The target was peptidyl-tRNA hydrolase.

Target sequence: MVVGNQLNGIQYQLNGSQLNATVLGGAGLIMFILRRRVRPFVTMPTGECKLVILVRTDLNMTKGKAAAQCCHAVLETYKQATRNYPEMVQRWEDLGQPKITLKVESDAELGELVSKARKAGLAAQAIRDAGRTQLIPGTRTVAAIGPGPAKMIDIITGHLKLY

Starting nanobody, numbered sequentially along the chain: EVQLVESGGGLVQPGGSLRLSCAASGGAISDDPIGWFRQAPGKEREFVAAISVDLGLTAYADSVKGRFTISADNSKNTAYLQMNSLKPEDTAVYYCAKWDMYHNYDWGQGTLVTVSS

Folding the sequences together gives this model.
Amino acid sequence: MVVGNQLNGIQYQLNGSQLNATVLGGAGLIMFILRRRVRPFVTMPTGECKLVILVRTDLNMTKGKAAAQCCHAVLETYKQATRNYPEMVQRWEDLGQPKITLKVESDAELGELVSKARKAGLAAQAIRDAGRTQLIPGTRTVAAIGPGPAKMIDIITGHLKLY
Amino acid sequence: EVQLVESGGGLVQPGGSLRLSCAASGGAISDDPIGWFRQAPGKEREFVAAISVDLGLTAYADSVKGRFTISADNSKNTAYLQMNSLKPEDTAVYYCAKWDMYHNYDWGQGTLVTVSS
């Protein structure tokens, strides 16, 4: 009973199952038919939530610089997620705000993962350096994805090594 | 602790097909994503494909999209990688892996795939 729907290398299952409504005096039975829906998992959080941070290790940032950039990325994606997915943010906060840092090795890899996350409906923000170091101004240094369903984030970034 | 055992590797000509299997024990394949990585001689391990059985979602590296298909059979607790249109650059040891949300990995021992004339 599953029809796959793929987004950014991720397939969603569309479930055409019929939900019934019973009409007492006419209304309840009509709801019977109208509850047949297929839902993407991202709109029905039922499990663990997390946020991941992507750190460009090819830039050889100092530990302090990398840490500050990670904080910036979390703050920016938190602002985005709070506007767009407030219930997800609340669940993530209730679970203790789980987060991990992951290595990426190029600007292209960072950008592709952010794009995949956004296409999957996740909050995602990349942070650009202002050029106060040896980095070229506007260099993307880190990004954050989430908070969001851990399993959804895992299919996008689960293959990456911990920073 | 999940144990993963790969099988199905071998020698195949360019354009040929192989199907790899990864049998899991000590944990259900539906609990966390399961997938495939590969390592060619002298190169770093790279991601190939993953499936989240619970979500019904798949992911593929760009280099294998359209040629490889990952699937799973819950009744056998086994994941599969169907590899079609094989190229010499697909030659590698293929590792099955299963990982949790904190990126703790369980790895198989690997199965060798050689694509050559």

All structures and binding changes described here were computed, and none was observed experimentally.

## Mutant 1: A50S, L55F, Y102M

In the binder's CDR2, A50 grazed target I155 and L55 rested against target K151 and M152. Y102, in CDR3, lay just within reach of target P98, I100 and L162. With all three swapped, predicted recognition was far poorer than in the starting baseline. The mutant could not be placed reliably on the target, and no single swap could be blamed.

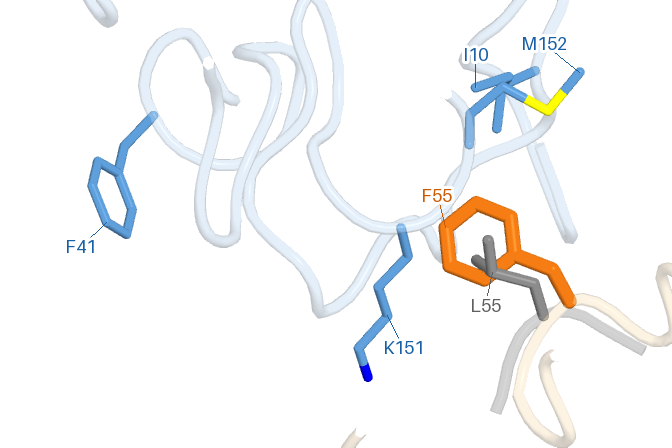
L55F near target K151 and M152, with the old side chain gray, the new one orange and target residues blue. The close-ups each come from a single predicted structure, whose polar contacts are dashed; some don't hold up in repeat predictions, and the text doesn't count them.

## Mutant 2: A59E

A59, in CDR2, lay against target I155. For predicted binding, A59E was beneficial, and it entered the baseline. The glutamate reached target K116 and formed a salt bridge, the likely source of the gain. Binder P33 and S52 also met target I155, and binder W99 hydrogen-bonded to the backbone of target D154.

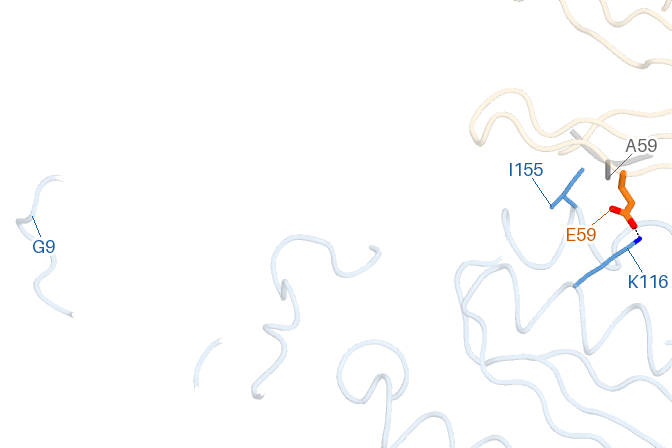
A59E with target K116 and I155.

## Mutant 3: L55H

This swap changed only the leucine resting on target K151 and M152. Set against the baseline, its computed binding was far inferior. No dependable binding arrangement emerged. A polar ring was probably a poor partner for methionine and the hydrocarbon stem of lysine.

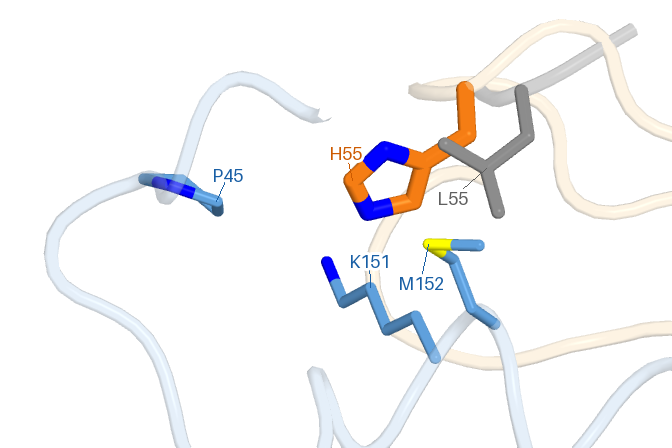
L55H with target K151 and M152.

## Mutant 4: L55W, Y102V, H103Y

Alongside L55 and the peripheral Y102, this mutant replaced CDR3's H103, which nestled among target I100, L102, G158 and L162 and hydrogen-bonded to the L160 backbone. The swaps presumably made the binder far inferior to the baseline. Its placement was uncertain. Larger rings at 55 or 103 may have crowded the interface, but their effects could not be separated.

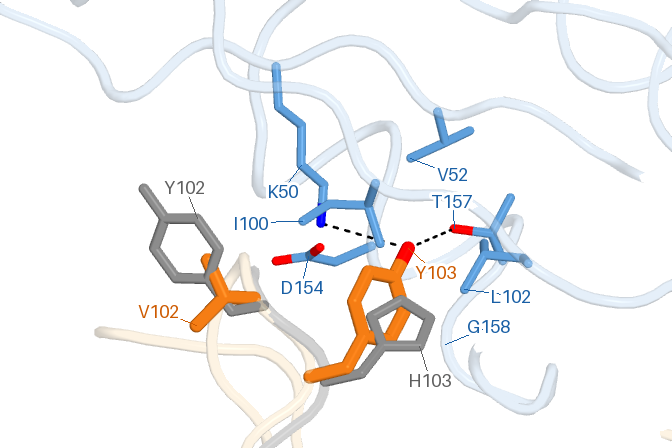
H103Y and Y102V near target I100, L102 and G158.

## Mutant 5: S30Q

S30, in CDR1, only brushed target K151. The binder bearing S30Q was predicted to stick about as well as the baseline, which was retained. Glutamine made the same glancing contact, suggesting that this side chain contributed little. Elsewhere, binder E44 came near the like-charged target E105.

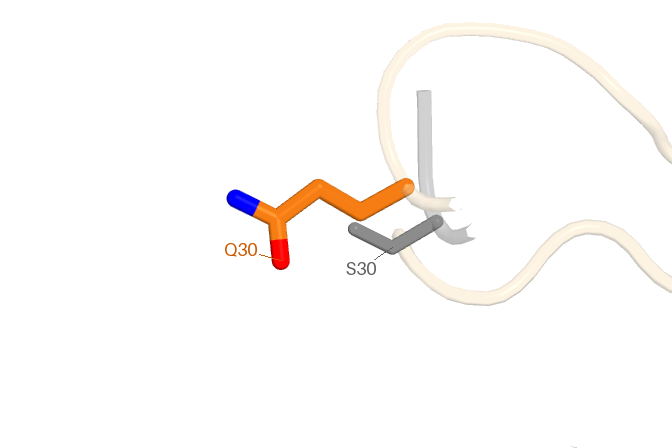
S30Q, with no target residue close enough to be drawn.

## Mutant 6: I51Y, M101R, H103S

I51, in CDR2, skimmed target I155. M101, in CDR3, lay against target E48, K50, P98 and A150, its backbone hydrogen-bonded to K50, while H103 occupied the site by target I100 and L102. The triple mutant greatly underperformed the baseline in predicted binding and had no trustworthy placement. Arginine may have been repelled by target K50, and serine may have left the histidine's site underfilled, but neither was tested alone.

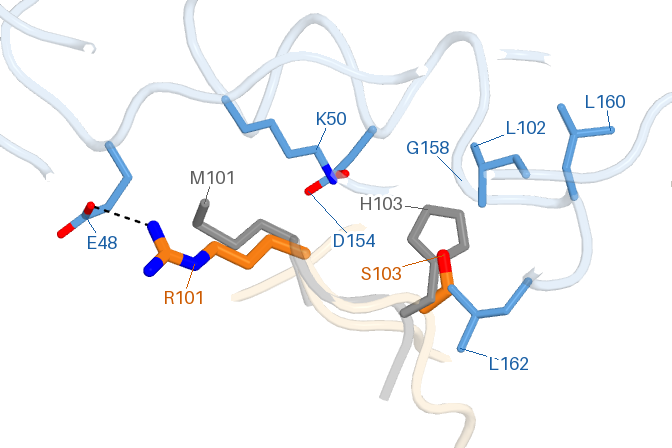
M101R and H103S near target E48, K50, L102 and L160.

## Mutant 7: P33V

P33, in CDR1, contacted target D154 and I155. In the P33V mutant, predicted recognition improved over the baseline, and the swap was kept. Valine held only the D154 contact, but its neighbors adjusted. The binder's D31 backbone hydrogen-bonded to target K151, E59 met target I155 as S52 left it, and W99 traded its hydrogen bond to target D154 for close packing. Removing proline's constraint may have let the loop settle better.

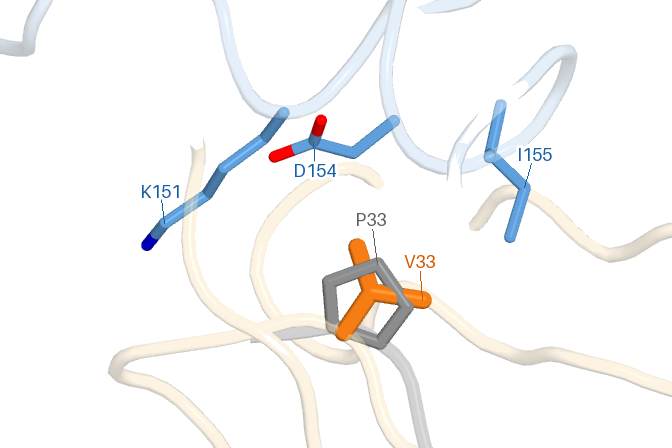
P33V with target K151, D154 and I155.

## Mutant 8: L55H

The leucine against target K151 and M152 was again replaced by histidine, now alongside V33. For predicted binding, the swap was strongly detrimental. Histidine kept K151 but lost M152, and binder W99 slipped off target D154. This suggested that leucine's nonpolar contact with the methionine mattered.

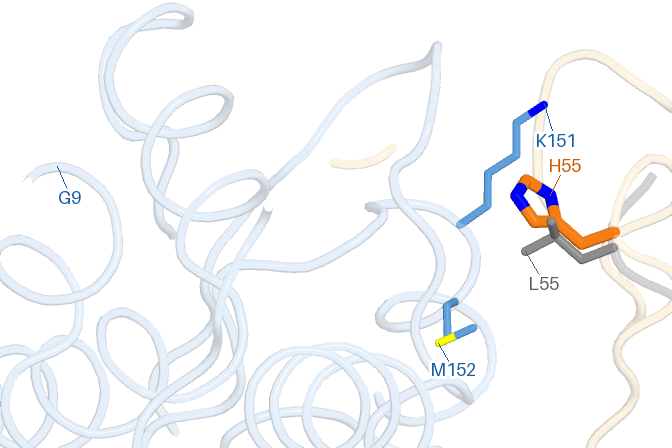
L55H in the V33 background, with target K151 and M152.

## Mutant 9: L57I

L57, in CDR2, leaned on target I155. Compared with the baseline, L57I had inferior computed binding. Isoleucine touched both I155 and target M152, so the contacts did not explain the decline. Branching closer to the backbone may have suited the loop less well.

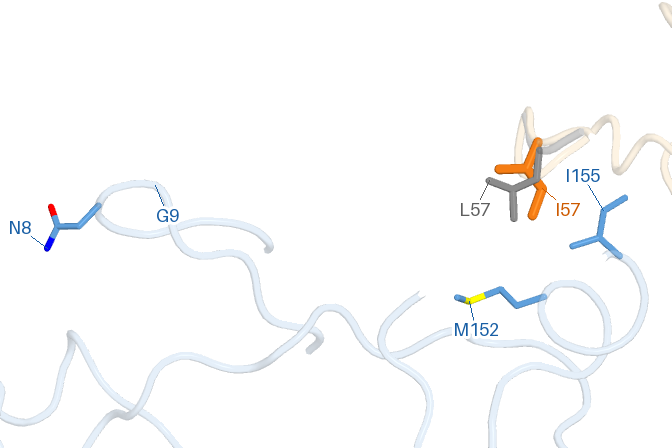
L57I with target M152 and I155.

## Mutant 10: Y105S

Y105, in CDR3, hydrogen-bonded to the backbone of target G158. Y105S presumably left the binder inferior to the baseline. Serine made no lasting contact, while binder H103 picked up a bond to G158 but lost target I100. That rearrangement apparently failed to make up for the missing tyrosine.

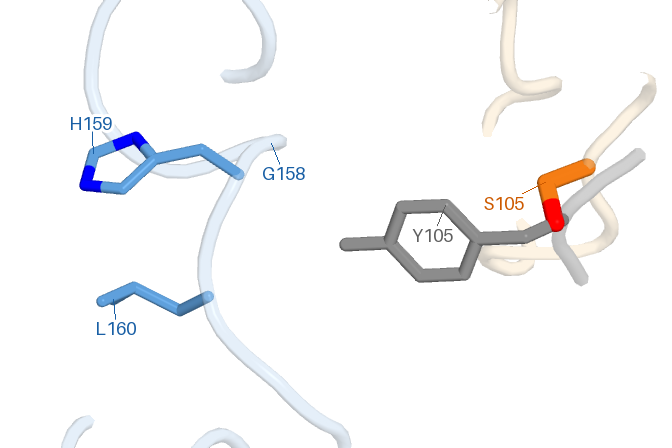
Y105S with target G158, H159 and L160.

## Mutant 11: D54P, L57I, E59D

In CDR2, D54 formed a salt bridge with target K151, L57 leaned on target I155, and E59 lay against I155 while pairing with target K116. The mutant was expected to stick worse than the baseline. D59 preserved the K116 bridge and I57 again added target M152, but proline could not pair with K151, which also lost a backbone hydrogen bond from binder S30. The broken bridge and L57I, already unfavorable alone, were both plausible causes.

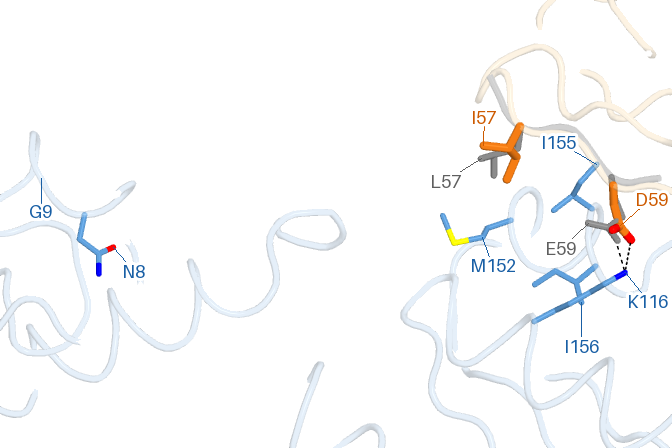
E59D and L57I with target K116, M152 and I155.

## Mutant 12: I51V

I51 sat at the fringe of target I155. The binder carrying I51V roughly matched the baseline in predicted binding and was not adopted. Valine was equally peripheral, so trimming this side chain seemed to cost little, although binder W99 lost contact with target D154.

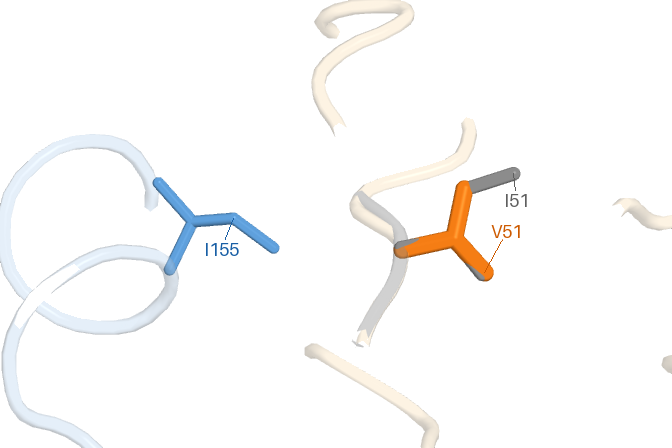
I51V with target I155.

## Mutant 13: S30K, D100W, Y105F

The binder's S30 backbone bonded to target K151, D100 in CDR3 grazed target D154, and Y105 bonded to target G158. With these swaps, predicted recognition was poorer than in the baseline. The nanobody docked differently: K30 had no stable partner, W100 brushed target F41, K119, A120 and M152, and F105 brushed target V42. These light contacts apparently could not replace the original ones.

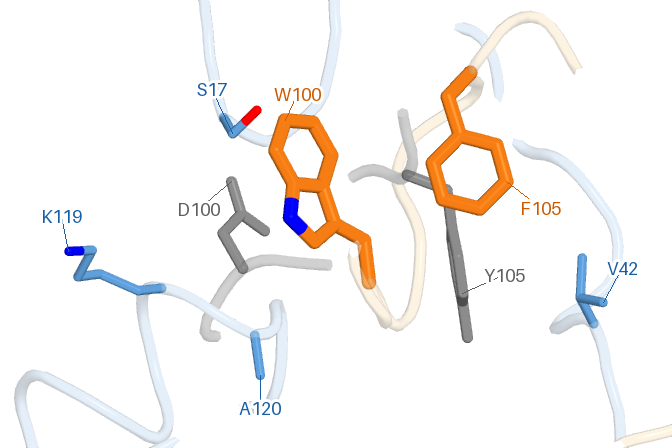
D100W and Y105F near target V42, K119 and A120, with the old binder laid onto the new pose.

## Mutant 14: D54W

Binder D54 lay against target K151 and paired with its charge. For predicted binding, D54W was severely detrimental. Tryptophan found no steady partner, and the binder also lost the S30 bond to K151 and the W99 contact with target D154. As with proline, removing the negative charge probably loosened the hold on this helix.

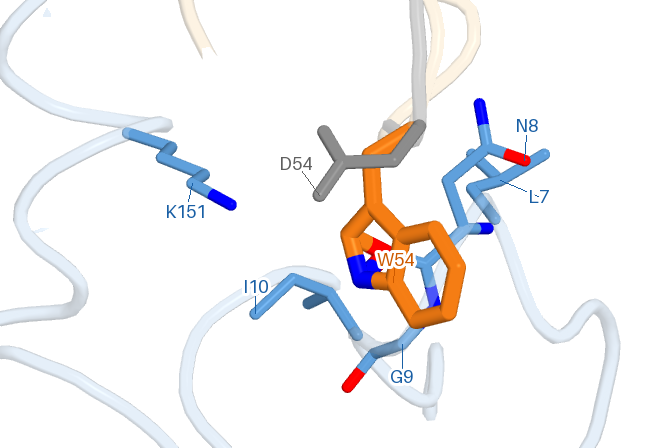
D54W near target I10 and K151.

## Mutant 15: W99Y, Y102F, Y105K

In CDR3, W99 rested on target D154 and G158, Y102 skirted target P98, I100 and L162, and Y105 bonded to G158. Set against the baseline, computed binding was superior, and all three swaps were carried forward. Y99 kept the tryptophan's contacts and added a hydrogen bond to the G158 backbone. F102 stayed peripheral, and K105 only grazed target G158 and L160. Binder S52 regained target I155, while F37 left target H159 and E59 packed less closely. Y99 may have taken over the bonding role of Y105, though no swap was isolated.

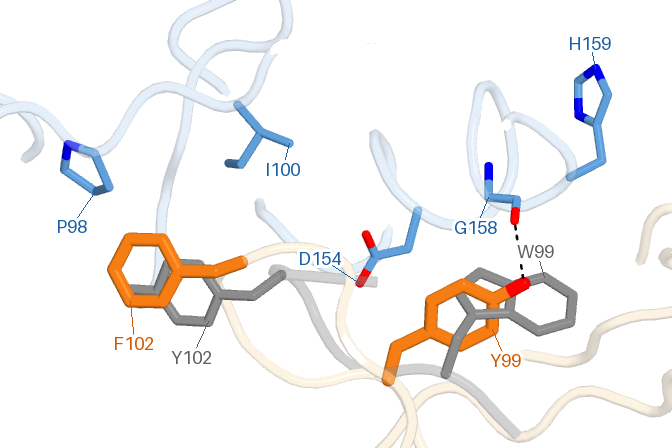
W99Y and Y102F with target P98, I100, D154 and G158.

## Mutant 16: D31N, L55V, L57F

D31, in CDR1, lightly touched target K151, L55 rested on target K151 and M152, and L57 on target I155. The swaps presumably made the binder inferior to the baseline, which stayed unchanged. N31 remained marginal and F57 reached both M152 and I155, but V55 lost steady contact. The bond to target G158 passed from binder Y99 to H103 and K105. Valine's shorter reach was a plausible, unproven cause.

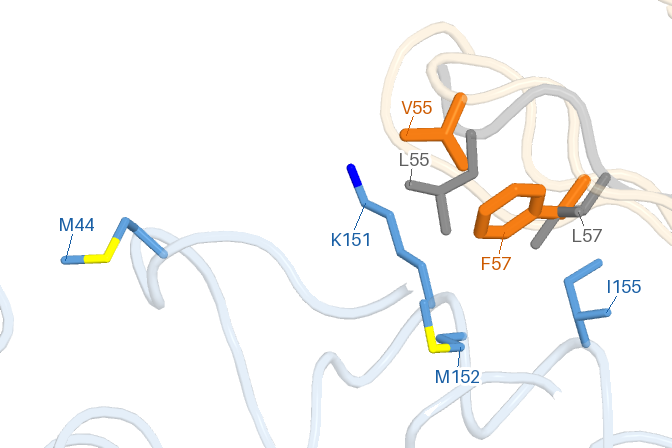
L57F and L55V with target K151, M152 and I155.

## What the predictions favored

The best design was mutant 15, which carried P33V, A59E, W99Y, Y102F and Y105K and was predicted to bind far better than the starting nanobody, with a confidently modelled interface.

Its sequence was: EVQLVESGGGLVQPGGSLRLSCAASGGAISDDVIGWFRQAPGKEREFVAAISVDLGLTEYADSVKGRFTISADNSKNTAYLQMNSLKPEDTAVYYCAKYDMFHNKDWGQGTLVTVSS

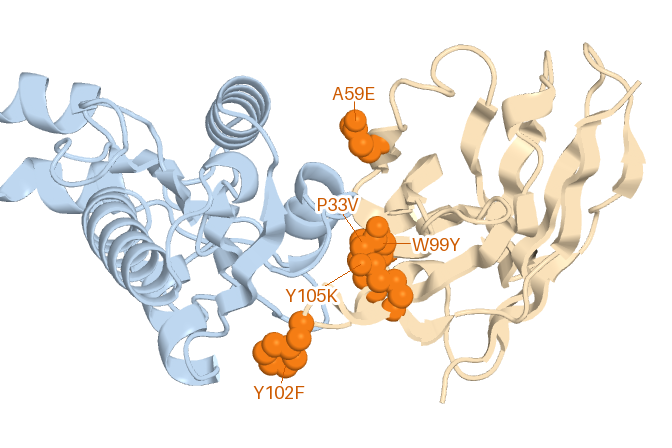
The final complex, with the target pale blue, the binder pale orange and side chains that differ from the start as orange spheres.

The predictions favored acidic binder residues facing target lysines: D54 for K151 and E59 for K116. Framework E44 also paired with target K161 in the final model. Between the charges at 54 and 59, leucines at 55 and 57 suited the nonpolar surface of target M152 and I155, and valine was preferred to proline at 33, beside target K151 and D154.

In CDR3, the favored design used Y99 to bond to the target's G158 backbone, M101 to cover target E48, K50 and P98, and H103 to sit by target I100, L102 and L162 while bonding to the L160 backbone. Framework F47 rested on target H159. Positions 101 and 103 were changed only in combinations, all of which fared poorly.

Binder positions 30 and 51 tolerated modest swaps. The predictions argued against removing the charge at 54, replacing either leucine even with a close relative, and giving up the tyrosine at 105 without accompanying changes such as those of mutant 15.